# Editing a nanobody against UNCMA_09870

Our target is the uncharacterized protein UNCMA_09870 from Methanocella arvoryzae.

Target sequence: MKEEEIIDAVYQAVVDHIYSVVPAKRIADLDISIGIEGRDLTIDITLVTDRTQEIDQKTIEEAIKVATEKADELMAKND

Starting nanobody, numbered sequentially along the chain: EVQLVESGGGVVQPGGSLRLSCAASGFTISTHSMYWYRQAAGIERELIAAIFKKGLRFYVDSVKGRFTISRDNSENTMYLQMNSLRAEDTGLYYCATPNPEAKSPSDYYWGQGTLVTVSS

The two are predicted to dock like this:
Amino acid sequence: MKEEEIIDAVYQAVVDHIYSVVPAKRIADLDISIGIEGRDLTIDITLVTDRTQEIDQKTIEEAIKVATEKADELMAKND
Amino acid sequence: EVQLVESGGGVVQPGGSLRLSCAASGFTISTHSMYWYRQAAGIERELIAAIFKKGLRFYVDSVKGRFTISRDNSENTMYLQMNSLRAEDTGLYYCATPNPEAKSPSDYYWGQGTLVTVSS
């Protein structure tokens, strides 16, 4: 699987997780930046809700873990 | 019994380096996702790096390029190499791993933490 396909899968996994936990009407902005170099992944998520600070940190962390676990499995299939 | 023991913390000047170790017992680290968290005073623990079952490594932007997570499966030990340390890196560093049924980080196995102080 090519790097851009992995990035797309990670992006979608982050989006899917966040919308599964946070109602869409509460989301004012969602910005996701993903970088891959070799086997190193970075994800930067900015989530703005109408009630900032209540669940954002935990939700972002879980989205990252879910998405990176998926990326880990996808990259292992290429090996 | 699952145990995680961190070591390698200390006092270092800005720009310095430290290598943290997380020795695991009671399970095999190569079959688990392993995490490093950092806790500054007055702040909740934050995930900063992870190494996953198949070897993918994750870093938050604030440490990318400066920190390197790795593991030595023969020693059952995870490492965090910290270079170019900054004052904001000061904090208590924990390693963690989810148990198979963990629903949240409160259910993970945690180490006791090792203190890193970056001061001029």

All structures and binding effects here are model predictions, so experiments might tell a different story.

## Round 1: Tyr35Asp, Lys54Glu and Tyr108Asn

We begin with an edit in each binding loop. The binder's Tyr35 in CDR1 and Tyr108 in CDR3 both touch target Lys65. Lys54 in CDR2 lies against target Asp72, Glu73 and Ala76.

Predicted affinity is higher, and this design becomes the parent, the one we edit next. Asp35 forms a salt bridge with target Lys65, Glu54 keeps backbone hydrogen bonds to target Arg39 and Asp72, and Asn108 finds no lasting partner. The new charge pair may help, but we cannot separate the edits.

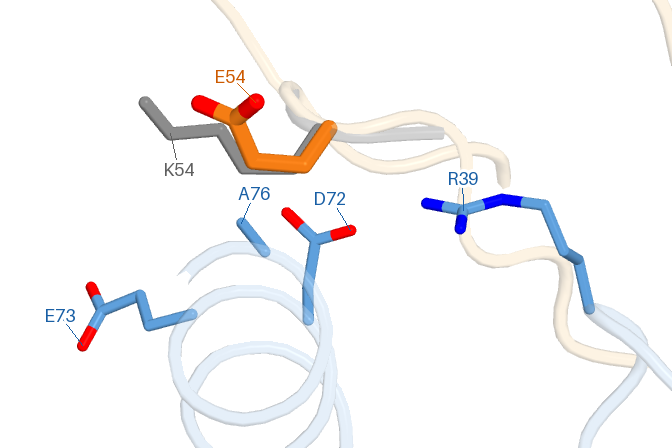
Lys54Glu beside target Arg39, Asp72, Glu73 and Ala76, with the old side chain gray, the new one orange and target residues blue. Each close-up shows one of several predicted models, with close polar atoms joined by dashes; only those that persist from model to model count as bonds in the text.

## Round 2: Phe52Met and Lys53Ser

In CDR2, Phe52 covers the target's helical Lys65, Thr68, Glu69 and Asp72, while the backbone of Lys53 bonds to that aspartate.

The variant scores level with the parent, which stays. Met52 touches target Leu41, Thr68 and Asp72, and Ser53 adds a side-chain hydrogen bond to Asp72. Perhaps these gains offset the lost ring.

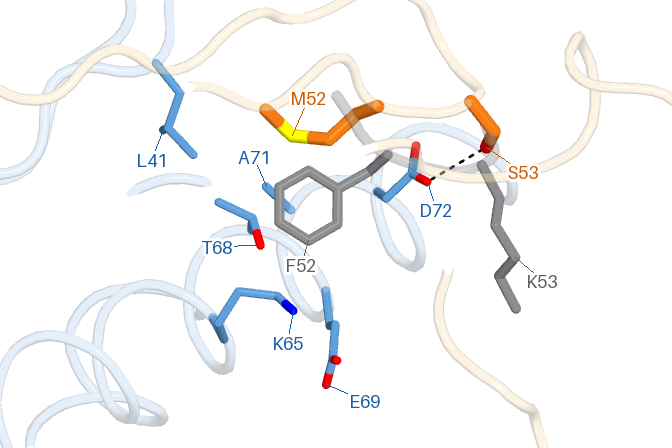
Phe52Met and Lys53Ser near target Leu41, Thr68 and Asp72.

## Round 3: Asp35Gln and Pro105Trp

Asp35 holds the salt bridge to target Lys65, whereas Pro105 in CDR3 only grazes that lysine and Val66.

This pair is predicted to weaken binding greatly, so we drop it. Trp105 rests against target Glu62 and Lys65, but Gln35 hardly reaches the lysine. Lost charge, added bulk or both could be responsible.

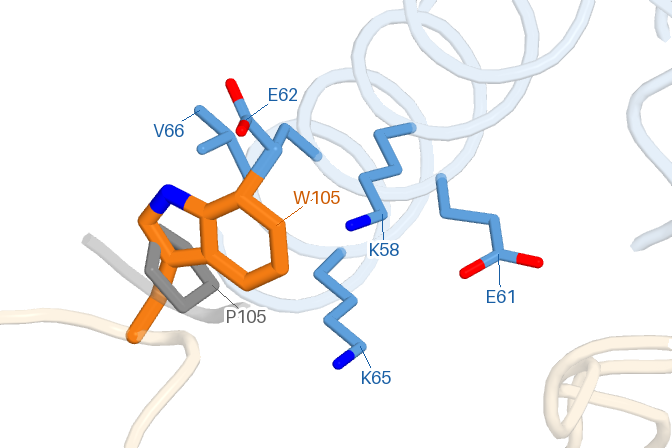
Pro105Trp with target Glu62, Lys65 and Val66.

## Round 4: Phe52Asn

Now a single edit swaps the ring lying across target Lys65, Thr68, Glu69 and Asp72 for a small polar amide.

It scores far below the parent and is discarded. The binder cannot be placed reliably, so we have no new contacts to read. Since methionine is tolerated in round 2, the likely need here is hydrophobic surface.

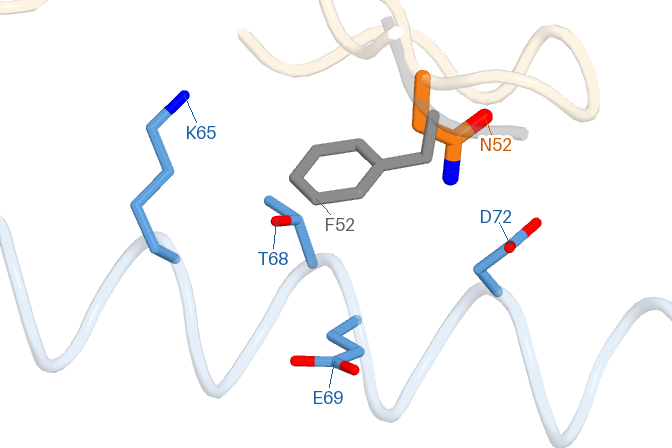
Phe52Asn with target Lys65, Thr68, Glu69 and Asp72.

## Round 5: Asp35Tyr, Glu54His and Ser106Thr

Asp35 pairs with target Lys65, Glu54 leans on target Asp72 and Ala76, and Ser106 in CDR3 has no regular partner.

Predicted affinity is essentially unchanged, and the parent stands. Tyr35 packs against target Lys65, His54 adds a hydrogen bond to Asp72, and Thr106 reaches target Lys58, Glu61 and Glu62. These contacts may compensate for the missing salt bridge.

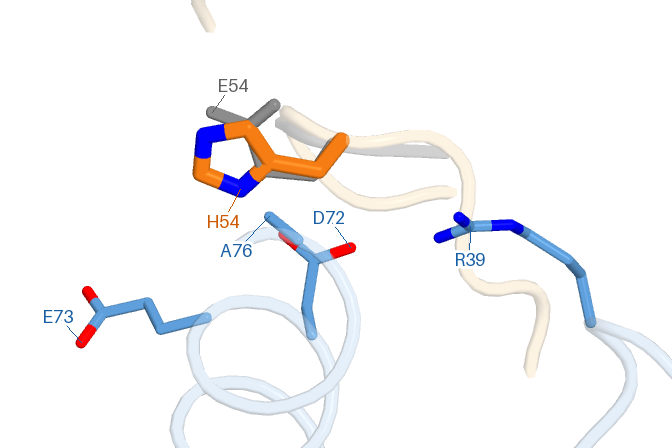
Glu54His beside target Arg39, Asp72 and Ala76.

## Round 6: Glu54Asn and Ser106Arg

Recall that the backbone of binder Glu54 bonds to target Arg39 and Asp72, while Ser106 is largely free.

The variant underperforms badly in silico and is set aside. The binder shifts, Asn54 loses the bond to target Asp72 and meets Met75, and Asp35 loses its salt bridge. Arg106 settles on nothing. The lost anchors could explain the drop, though the contacts do not reveal which edit moves the binder.

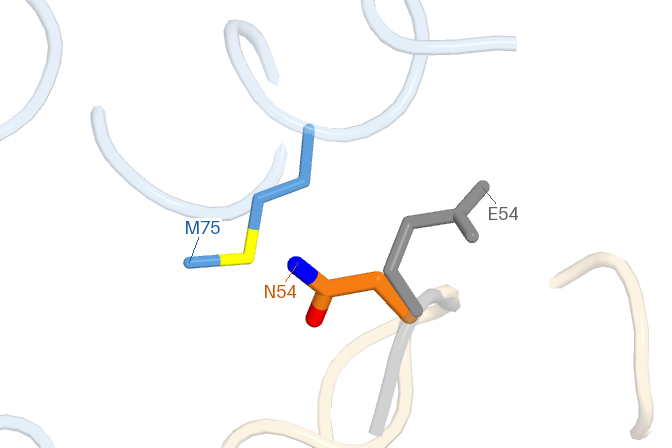
Glu54Asn near target Met75, with the old binder laid onto the new pose.

## Round 7: Glu54Gly and Phe58Trp

Here we remove the side chain touching target Asp72 and Ala76, and enlarge a CDR2 ring that contacts the target's strand at Ile43 and helix at Ile64.

The result outperforms the parent in silico and replaces it. Gly54 retains both backbone bonds, suggesting that its position needs no side chain. Trp58 keeps both isoleucines and hydrogen-bonds to the Ile43 backbone. Either edit could supply the gain.

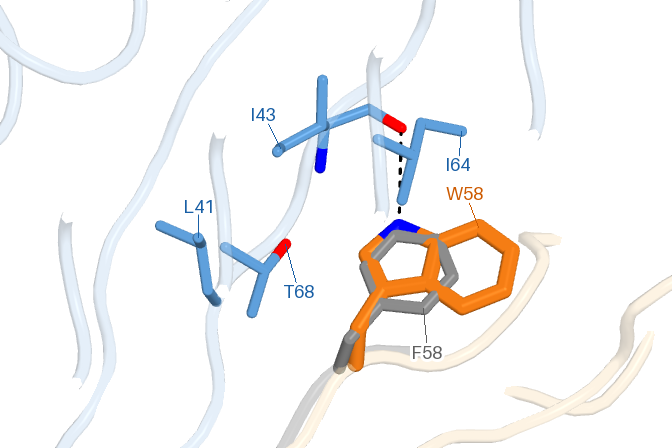
Phe58Trp among target Leu41, Ile43, Ile64 and Thr68.

## Round 8: Asp35Tyr, Phe52Leu and Trp58Tyr

These edits reach the salt bridge to target Lys65, the ring on the target helix, and the indole bonded to target Ile43.

Binding is predicted to stay about the same, so we keep the parent. Tyr35 touches target Lys65, Leu52 retains Thr68, Glu69 and Asp72, and Tyr58 spreads over Thr42, Ile43, Ile64 and Thr68. New packing may balance the lost polar bonds.

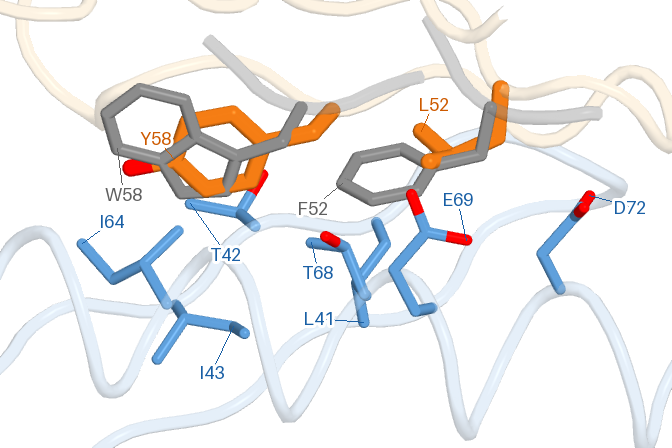
Trp58Tyr and Phe52Leu with target Ile43, Ile64, Thr68 and Asp72.

## Round 9: Phe52Leu and Pro105Arg

Phe52 still spans the target helix from Lys65 to Asp72, and Pro105 makes no persistent contact.

The design scores alongside the parent, and neither edit is kept. Leu52 gives up target Lys65, while Arg105 touches Lys65 and Val66 and forms a salt bridge with Glu69. A small loss and a small gain may cancel.

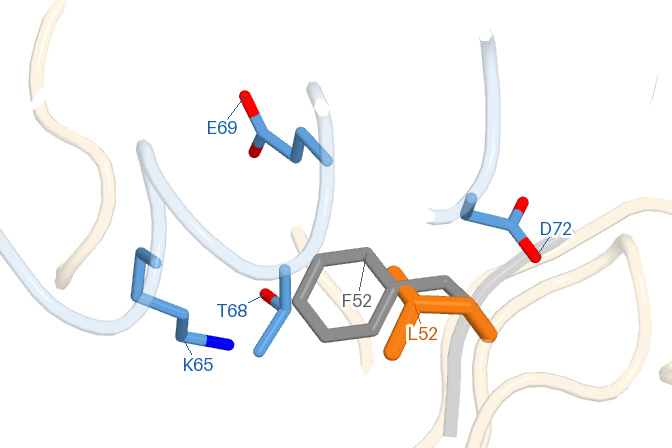
Phe52Leu against target Lys65, Thr68, Glu69 and Asp72.

## Round 10: Phe52Met and Trp58Tyr

Two CDR2 rings change together: Phe52 on the target helix, and Trp58 on target Ile43 and Ile64.

Predicted affinity is lower, and the parent remains. Met52 loses target Lys65, and Tyr58 gains Thr68 but lacks the bond to Ile43. Each edit appears earlier in a neutral combination, so modest costs may be adding up here.

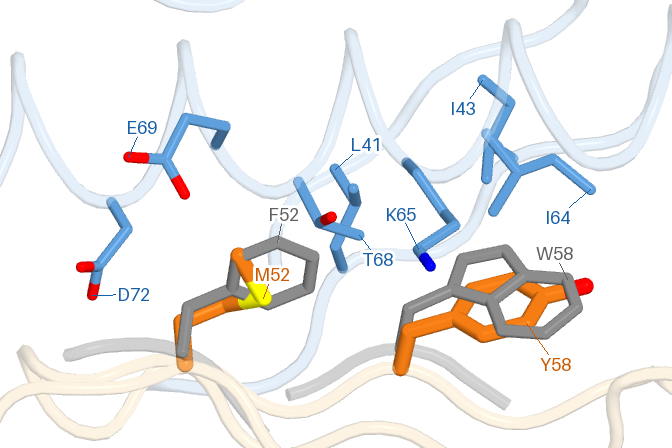
Phe52Met and Trp58Tyr with target Ile43, Ile64, Lys65 and Thr68.

## Round 11: Gly55Arg and Trp58His

Gly55 in CDR2 offers its backbone to target Asp72, and Trp58 covers the two target isoleucines.

We see a much lower predicted affinity and discard both edits. Arg55 keeps the backbone bond, while His58 still touches the isoleucines and bonds to the backbone of target Leu41. The contacts hardly explain so large a drop. The loop may need glycine's flexibility, or histidine may be too small and polar.

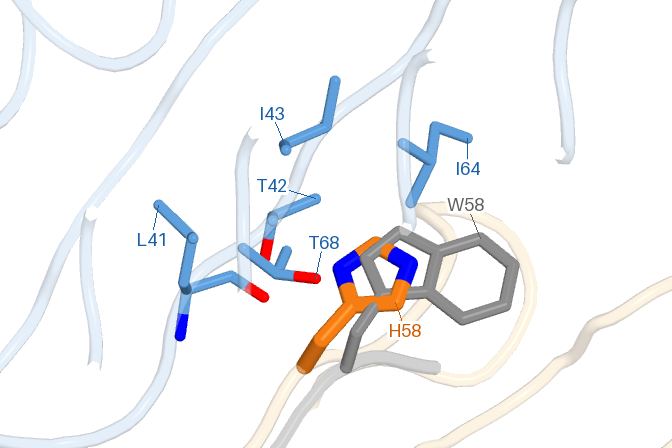
Trp58His among target Leu41, Ile43, Ile64 and Thr68.

## Round 12: Leu56Thr and Pro105Arg

Leu56 in CDR2 nestles among target Arg39, Leu41, Thr68, Ala71, Asp72 and Met75. Pro105 remains unengaged.

This design scores slightly above the parent and takes its place. Thr56 packs only against target Thr68 and Asp72, but its hydroxyl bonds to the aspartate. Arg105 touches target Val66 and pairs with Glu69. The polar gains may just outweigh reduced packing and the loss of Trp58's hydrogen bond.

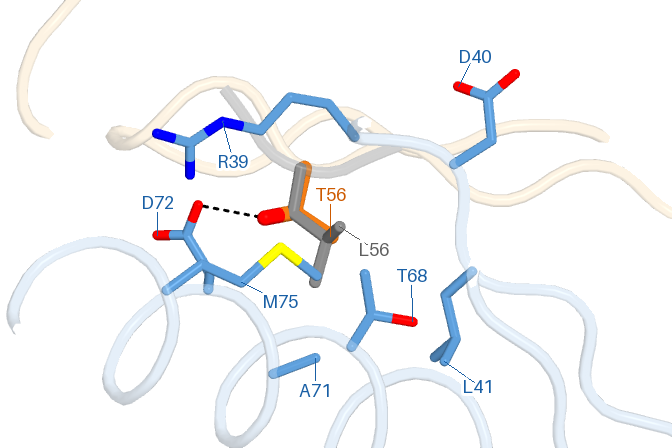
Leu56Thr with target Leu41, Thr68, Asp72 and Met75.

## Round 13: Arg105Leu

We now exchange the arginine that contacts target Val66 and Glu69 for a shorter, uncharged side chain.

The edit is predicted to strengthen binding slightly, giving us a new parent. Leu105 lies against target Lys65 and Val66, and both its backbone and binder Asn108 hydrogen-bond to that lysine. Enclosing Lys65 seems worth a little more than the salt bridge to Glu69.

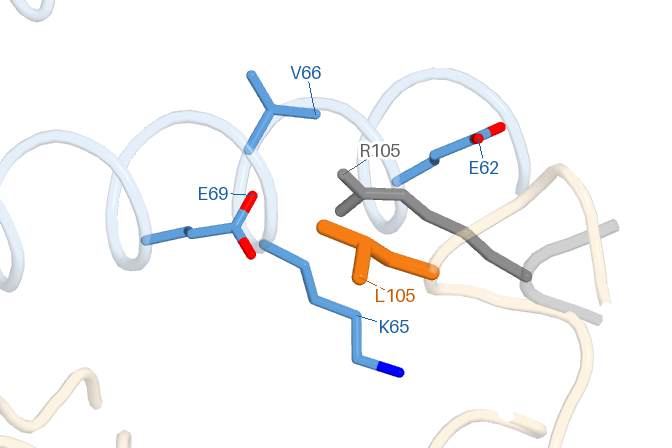
Arg105Leu near target Glu62, Lys65, Val66 and Glu69.

## Round 14: Trp58Tyr and Pro98Asp

Trp58 sits on target Ile43 and Ile64, while Pro98 in CDR3 only brushes target Lys65.

In silico, the variant roughly matches the parent, which we retain. Tyr58 keeps both isoleucines, and Asp98 forms a salt bridge with Lys65. That lysine already pairs with binder Asp35, so another acid may add little.

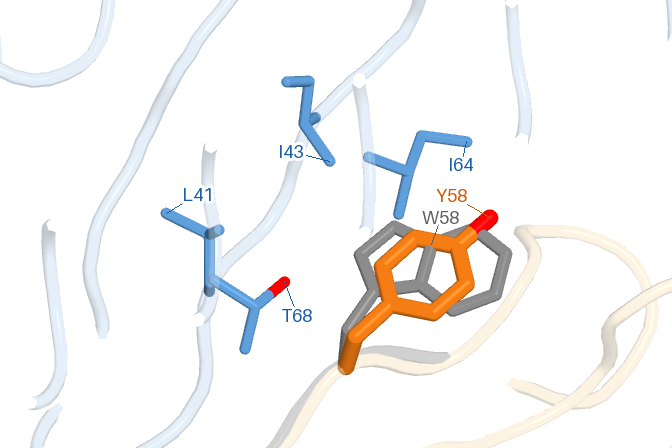
Trp58Tyr with target Leu41, Ile43, Ile64 and Thr68.

## The edits carried forward

The best design comes from round 13: EVQLVESGGGVVQPGGSLRLSCAASGFTISTHSMDWYRQAAGIERELIAAIFKGGTRWYVDSVKGRFTISRDNSENTMYLQMNSLRAEDTGLYYCATPNPEAKSLSDNYWGQGTLVTVSS

Relative to the start, it carries Tyr35Asp, Lys54Gly, Leu56Thr, Phe58Trp, Pro105Leu and Tyr108Asn. Its predicted affinity is far higher, and its interface is modelled with confidence.

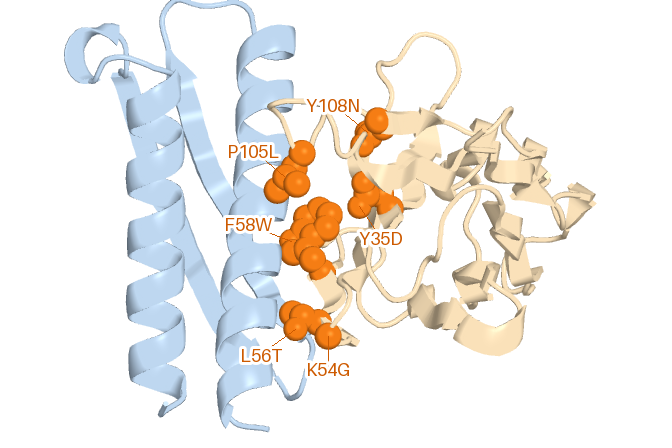
The whole final complex, with the target pale blue, the binder pale orange and side chains that differ from the start as orange spheres.

So what does this target want? The predictions favor a CDR2 whose backbone at positions 54 to 56 grips target Asp72, while binder Arg57 pairs along the backbone of target Arg39 and Leu41 and forms a salt bridge with Asp40. Glycine suits binder positions 54 and 55, and threonine or leucine suits 56. Position 52 calls for a hydrophobic side chain such as phenylalanine or leucine, and 58 for a large aromatic against target Ile43 and Ile64.

Around target Lys65, the predictions favor leucine at binder position 105 and aspartate at 35, although tyrosine at 35 holds level in combinations.

They argue most directly against asparagine at 52. They also disfavor Gln35 with Trp105, Asn54 with Arg106, Arg55 with His58 and, less sharply, Met52 with Tyr58, though within those binder pairs we cannot assign the blame.